# Editing a minibinder against a Bacilli phosphotyrosine phosphatase domain

The target is a phosphotyrosine protein phosphatase I domain-containing protein from Bacilli.

Target sequence: MRHILFVCTGNTCRSPMAAAILKNKALEGIEVKSAGIFATNGSDASEHAKQVLENNQISCSHRSQPLTGAEVDWADLILTMTGSHKSVIQQHFPQAVEKVFTLKEFSGSGAFDLDVIDPFGGSMMEYEETFRELQQLIDKVIGKINE

Starting binder: MSLLEELLELLLKYIEDGGNEEDFKKVEKVLYEVIKERVRESGVSPERITESLFRLLEEGVVFAAKKAVREGKPEKIEEKVEYVLDEFVEIVAQ

In silico complex, binder last:
């Protein structure tokens, strides 16, 4: 069983979409969670995030949670939305240094920026763009974890 | 007006104006002064605030302010921003 943790700031947009996309693949031996560095417990995913997932026939059952040492220890692989998220995790949870990467870095996407832009407060179109980016990146992650 | 009150007004203006760079630069300047003071008050050197940590703080306070506005409760902006500032101090203090 490999435990994969997606991390963003609020755990209402980027990381819930990423987690839902990977969960929807229903891969054997994979368990998925998400958390936010400044998240509180119990917030729903944003309405636009839920709508984008629904439009793509991906179910979303999400309640936000803060990133804690327990979730860090649970994870075998931590995938962050930005380089700043990665840096904070490395500094604050030194036990995670060997298992934390940005999503773009880990996927080997070839992108020159390391960040998935936060669509929060944006239009449905911005959320759809973010969803497509996450989908492509996660397809590459799946290829890497099967190696 | 306190630095915190100034920060909250600048955050609200930034969001209401659609997120332009000029407004954000004003947020950045005041945010840095606010967090530097908070970190000092906790007994930690502000030199521990790296560029990466500050970028995370920026994203966090913007998220908190947007959440308050989305909930139709801009008066809660202070409460939500305070949470981020407090958590950030804990991160810096480790």
């Amino acid at each position: 069983m490999r435990h994969i943790l997606f991390v963003c700031t609020g755990n209402t947009c980027r990381s819930p979409m990423a987690a839902a996309i990977l969960k929807n693949k229903a891969l054997e031996g994979i368990e998925v969670k998400s958390a936010g560095i400044f998240a509180t417990n119990g917030s729903d995913a944003s309405e636009h995030a839920k709508q984008v997932l629904e439009n793509n026939q991906i179910s979303c059952s999400h309640r936000s949670q803060p990133l804690t040492g327990a979730e860090v220890d649970w994870a075998d692989l931590i995938l962050t939305m930005t380089g700043s998220h990665k840096s904070v995790i490395q500094q604050h949870f030194p036990q995670a240094v060997e298992k934390v990467f940005t999503l773009k870095e880990f996927s080997g996407s070839g992108a020159f920026d390391l960040d998935v832009i936060d669509p929060f407060g944006g239009s449905m179109m911005e959320y759809e763009e973010t969803f497509r980016e996450l989908q492509q990146l996660i397809d590459k992650v799946i290829g890497k974890i099967n190696e | 007006m306190s630095l915190l009150e100034e920060l909250l007004e600048l955050l609200l203006k930034y969001i209401e104006d659609g997120g332009n760079e000029e407004d954000f630069k004003k947020v950045e300047k005041v945010l840095y002064e606010v967090i530097k003071e908070r970190v000092r008050e906790s007994g930690v050197s502000p030199e521990r605030i790296t560029e990466s940590l500050f970028r995370l703080l920026e994203e966090g306070v913007v998220f908190a302010a947007k959440k308050a506005v989305r909930e139709g409760k801009p008066e809660k902006i202070e409460e939500k921003v305070e949470y981020v500032l407090d958590e950030f101090v804990e991160i810096v203090a480790q």

All structures and outcomes here are computed by comparing predicted interfaces, and none is measured.

## Helix 3 and the target's F120

The first trial is R70V, in the binder's helix 3, and the modelled interface improves. Arginine lies against target F120, whereas valine only grazes it, and binder L53 loosens its contact with target V88. These contacts don't explain the gain, but the V70 design becomes the incumbent.

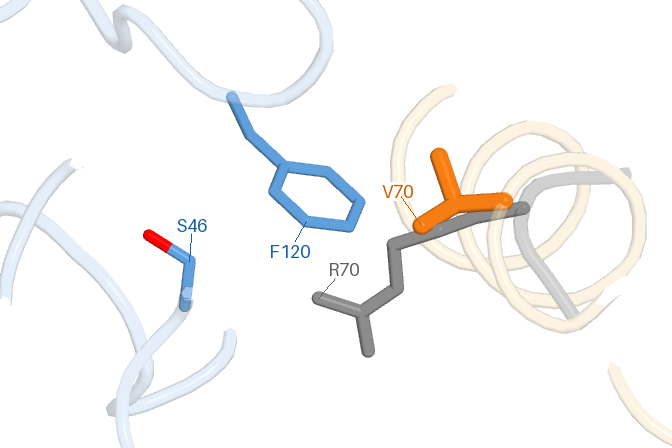
R70V near target S46 and F120, with the old side chain gray, the new one orange and target residues blue. Here and below, any dashes link polar atoms that lie close in one sampled model; the text counts only contacts that most of the models share.

Trial 2 combines L53I and F63L, both in helix 3, and computed binding goes down. Isoleucine reaches target V88 and H92, but leucine keeps only F120 of the phenylalanine's partners, letting go of target G10. Binder E59 also loses its hydrogen bond to target H85. A smaller residue at 63 may fill the site less well, though neither edit is tested alone.

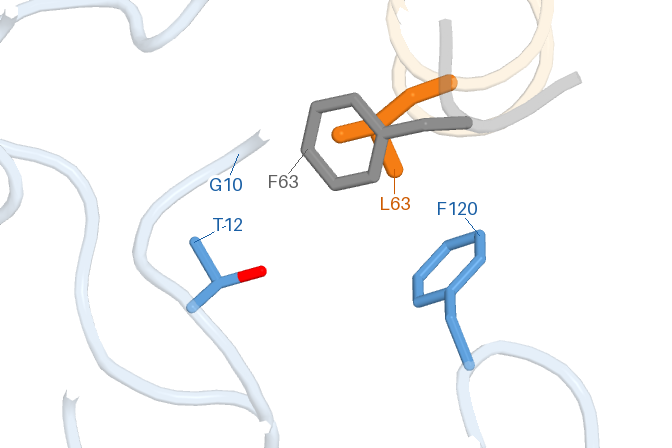
F63L with target G10, T12 and F120.

## Helices 3 and 4 along the target's loops

With V84R, in helix 4, the modelled interface deteriorates sharply. The valine rests on target F38, while the arginine variant cannot be placed reliably. A long, charged side chain probably fits badly in this greasy spot.

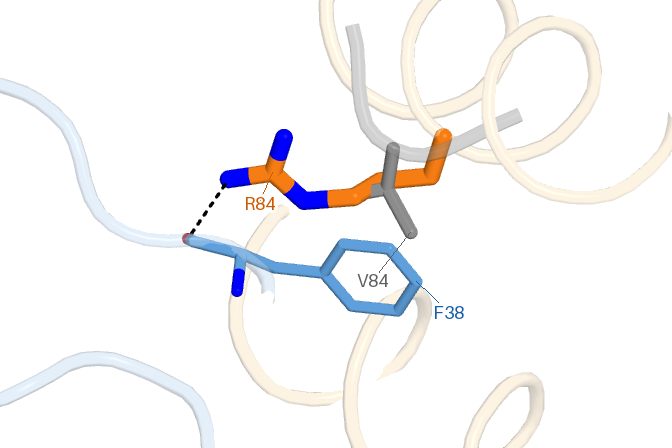
V84R beside target F38.

Trial 4 reverses a charge in helix 3 with E59R, and computed binding goes far down. The glutamate hydrogen-bonds to target T9 and H85 and forms a salt bridge with target R14, despite the like charge of nearby D118. The variant's pose is uncertain, but arginine would presumably face repulsion from R14.

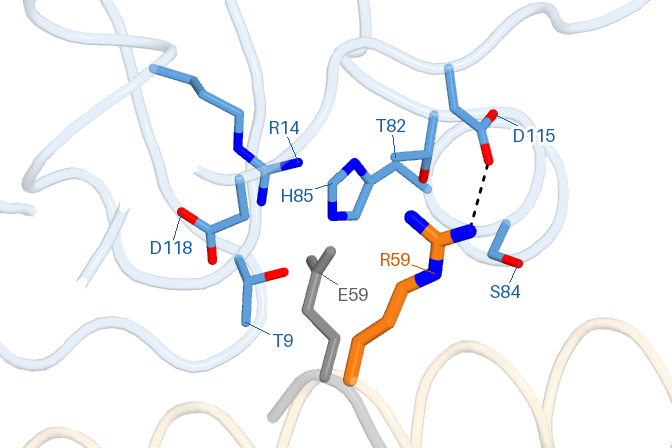
E59R among target T9, R14, T82, S84, H85, D115 and D118.

Next is I91S, in helix 4, and the modelled interface deteriorates badly. Isoleucine nestles against target F38 and V88, whereas serine merely brushes target H92. A small polar group likely leaves this hydrophobic patch poorly covered.

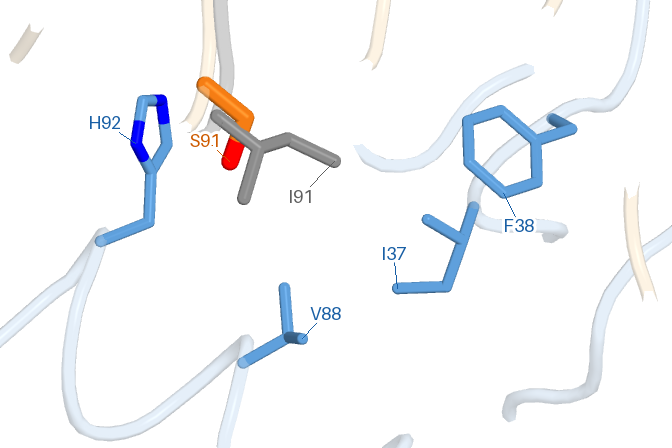
I91S with target I37, F38, V88 and H92.

Computed binding goes down with Y83K, also in helix 4. The tyrosine touches target F38 and T40 and hydrogen-bonds to the backbone of A39. Lysine finds no lasting partner, suggesting that the ring and its hydroxyl suit this loop better than a flexible, charged chain.

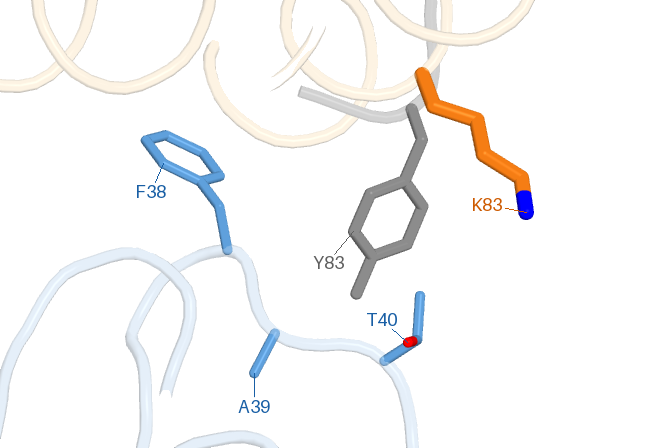
Y83K beside target F38, A39 and T40.

Trial 7 makes F63P, and the modelled interface deteriorates severely. Phenylalanine sits against target G10 and F120, and with proline the model finds no dependable binding arrangement. Proline removes the aromatic ring and lacks the backbone NH a helix relies on, so it may also distort helix 3.

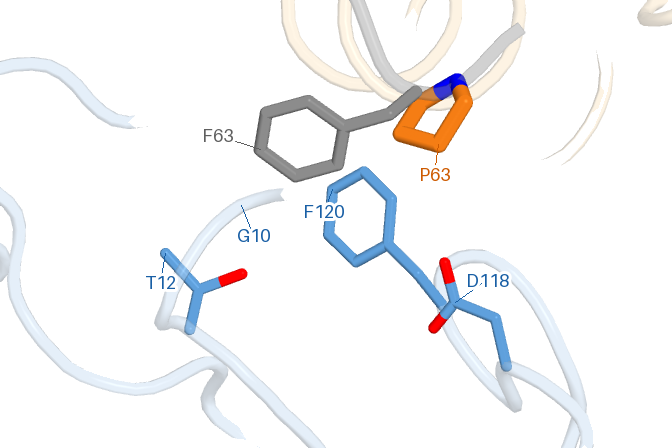
F63P, laid onto the earlier design's pose, with target G10, T12, D118 and F120.

One helical turn along, K66V sends computed binding steeply down. Lysine both leans on target F120 and hydrogen-bonds to its backbone. Valine keeps the nonpolar contact but has no side-chain donor, which points to the hydrogen bond as the likely loss that matters.

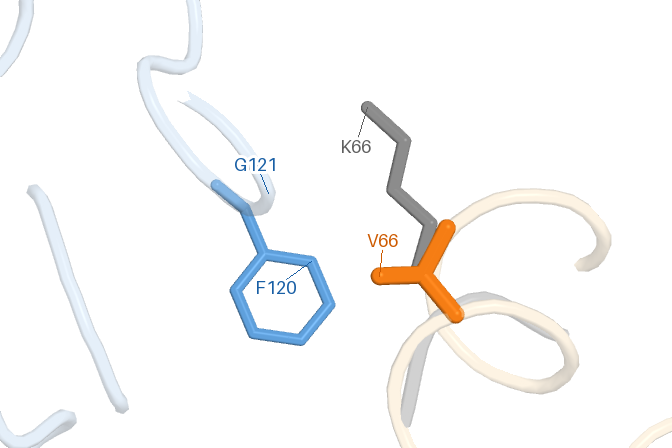
K66V near target F120 and G121.

Trial 9 pairs K67R in helix 3 with Y83H in helix 4, and the modelled interface deteriorates. Arginine stays against target F120 but drops the lysine's hydrogen bond to target S43. Histidine retains target T40 while losing F38 and the bond to A39. Either edit, or both, could be responsible.

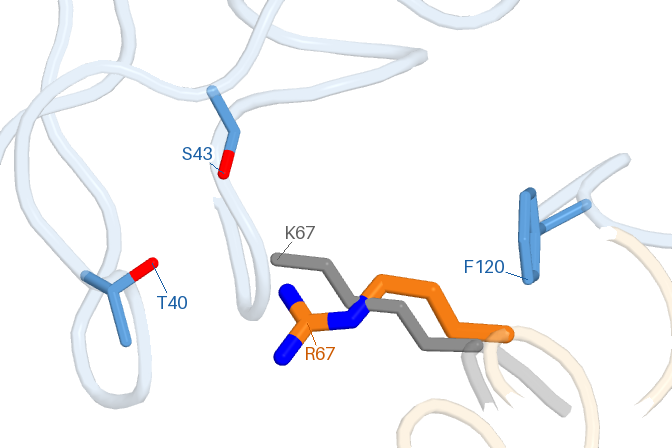
K67R with target T40, S43 and F120.

When E59S is combined with Q94N, at the binder's C-terminus, computed binding goes down. Serine still hydrogen-bonds to target T9, but the links to R14 and H85 are gone. Asparagine skims target H92 just as glutamine does, so the missing glutamate is the likelier cause.

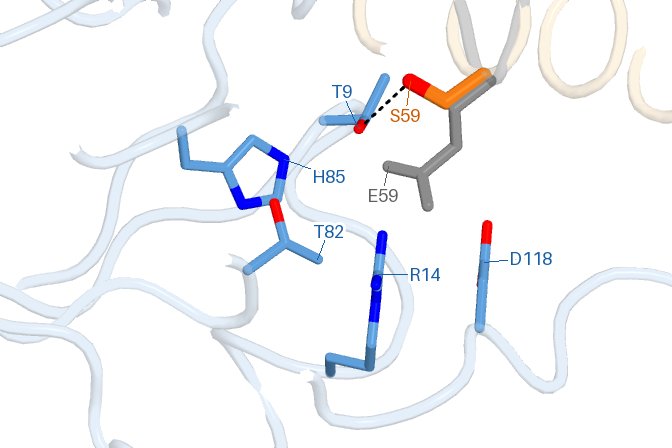
E59S among target T9, R14, T82, H85 and D118.

## The edge near the target's Q91 and H92

Trial 11 is Q94S, and computed binding stays about the same. Serine turns a glancing contact with target H92 into a hydrogen bond, perhaps worth little at a chain end, where water can compete. The incumbent keeps Q94.

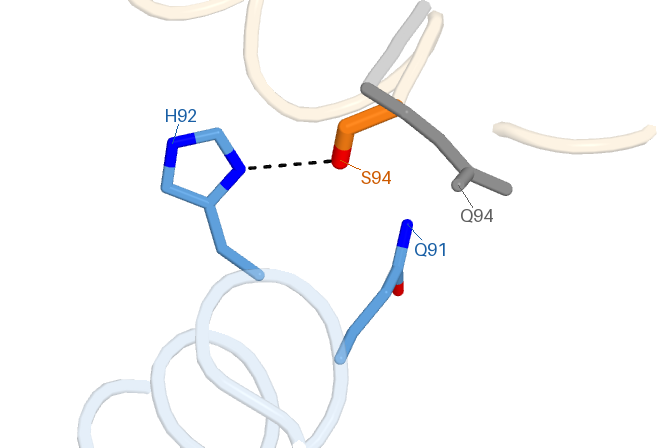
Q94S near target Q91 and H92.

With L53Y, the modelled interface improves. Leucine hardly reaches target V88 and Q91, while tyrosine settles against both and hydrogen-bonds to Q91. Its longer reach and polar tip plausibly suit this partly polar surface, even though binder Y83 loses touch with target F38, and binder I91 with target V88. Y53 joins the incumbent.

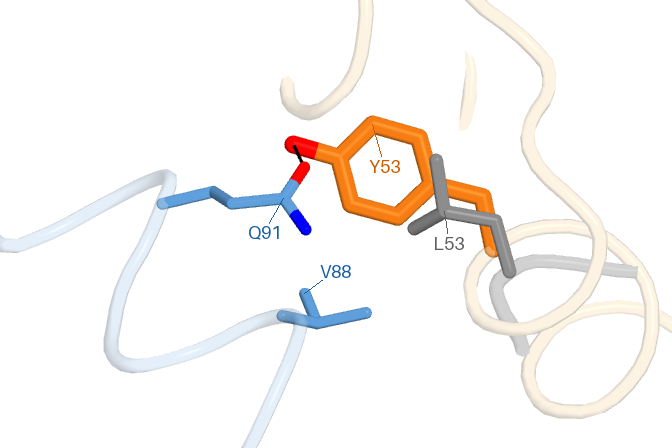
L53Y against target V88 and Q91.

Trial 13 tests Q94N alone, and the modelled interface is essentially unchanged. Both amides only brush target H92, and a new contact between binder S52 and target S84 brings no clear benefit. The edit is not kept, and its neutrality supports attributing the decline in trial 10 to E59S.

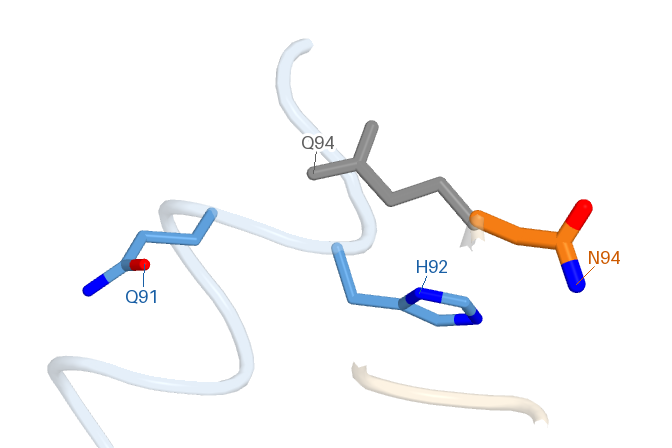
Q94N near target Q91 and H92.

T50D, in the loop before helix 3, makes computed binding go up. Threonine has no consistent target partner, whereas aspartate accepts a hydrogen bond from target Q91. Binder S52 also gains contact with target S84 and a hydrogen bond to target S87, and binder I91 meets target H92. The new bond may help seat this whole edge, and D50 is carried forward.

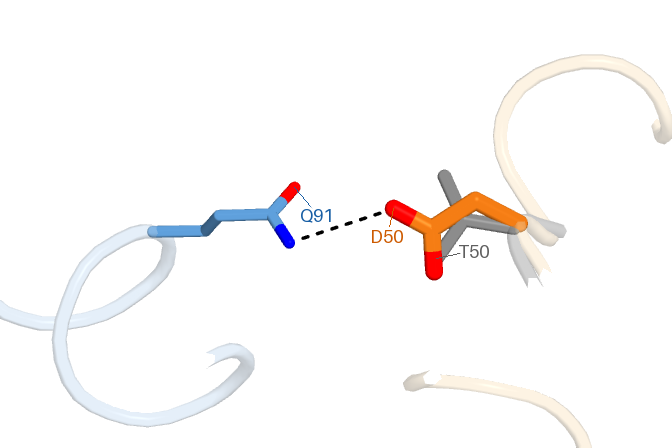
T50D beside target Q91.

## Around the target's F120 and F38

Trial 15 brings together K66Y and V70L, and the modelled interface deteriorates. Tyrosine covers target F120 and G121 but gives up the lysine's backbone hydrogen bond, while leucine touches F120 as valine does in the incumbent. Binder D50 also loses its bond to target Q91. The result echoes K66V, although the paired edits cannot be separated.

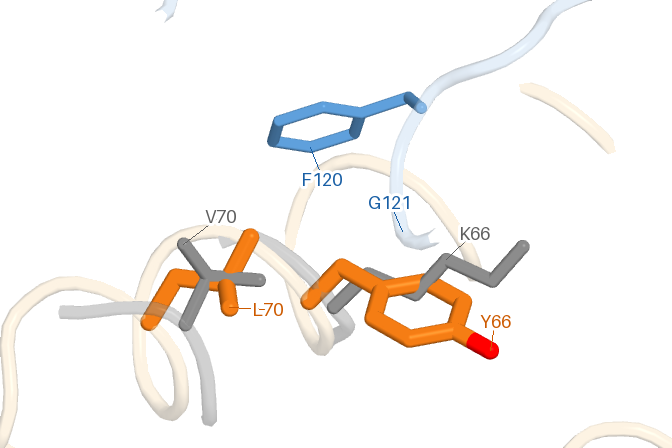
K66Y and V70L near target F120 and G121.

Trial 16 pairs F63W with E87V, in helix 4, and computed binding goes up. Tryptophan keeps target G10 and F120 and extends to T9 and F38. Valine lies against target F38 as the glutamate did, but without a charge, while binder I91 slips off that ring. A broader aromatic and a nonpolar neighbour for F38 could both help, so neither gets sole credit. Both enter the incumbent.

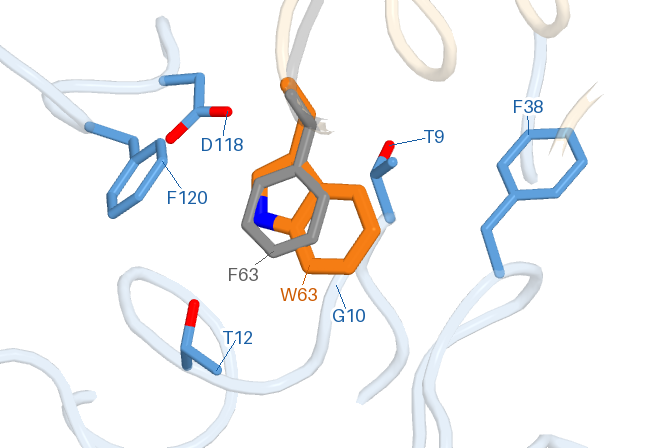
F63W among target T9, G10, T12, F38, D118 and F120.

## Helix 2

With K25R, computed binding holds roughly steady. Neither lysine nor arginine makes a persistent target contact, and the swap preserves the charge, so little change is unsurprising. The incumbent retains K25.

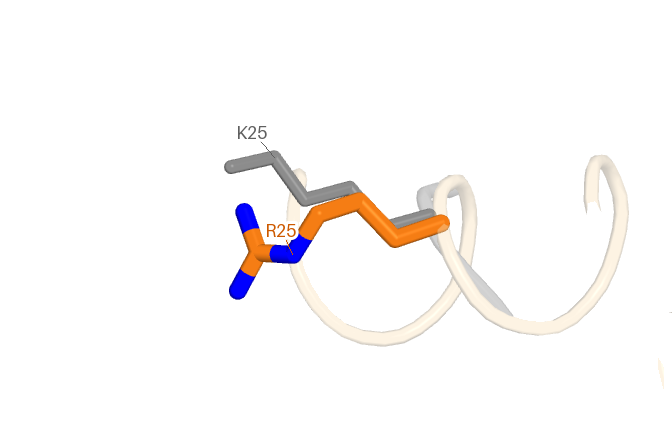
K25R, with no target residue close enough to be drawn.

## What this target wants from a binder

The best design is the one from trial 16, carrying T50D, L53Y, F63W, R70V and E87V. Its interface is confidently predicted, and its computed binding is far above that of the start.

Final binder: MSLLEELLELLLKYIEDGGNEEDFKKVEKVLYEVIKERVRESGVSPERIDESYFRLLEEGVVWAAKKAVVEGKPEKIEEKVEYVLDVFVEIVAQ

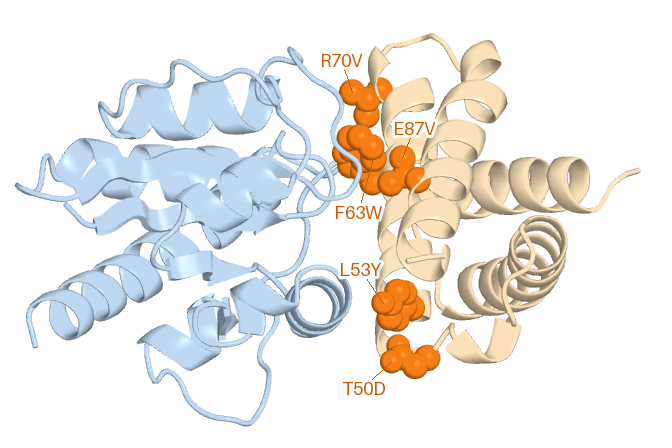
The whole final complex, with the target pale blue, the binder pale orange and side chains that differ from the start as orange spheres.

In helix 3, the predictions favor glutamate at 59, facing target R14, T9 and H85, and a large aromatic at 63, where tryptophan spans target T9, G10, F38 and F120. They favor lysine at 66, bonded to the backbone of target F120, with valine preferred over arginine at 70.

Around target F38, they favor a nonpolar cover, supplied by binder L56, V84, V87 and F88, although L56 and F88 are never edited. Tyrosine at 83 adds a hydrogen bond to the backbone of target A39, and position 91 does much better with isoleucine than with serine.

Near target Q91, they favor aspartate at 50 for a hydrogen bond and tyrosine at 53, which in the final model lies against target V88 and Q91 without its earlier hydrogen bond. Positions 25 and 94 tolerate the polar swaps tried.

The predictions argue against positive charge at 59, 83 or 84, proline at 63, and trading the hydrogen bonds at 59, 66 or 83 for side chains that fail to make them.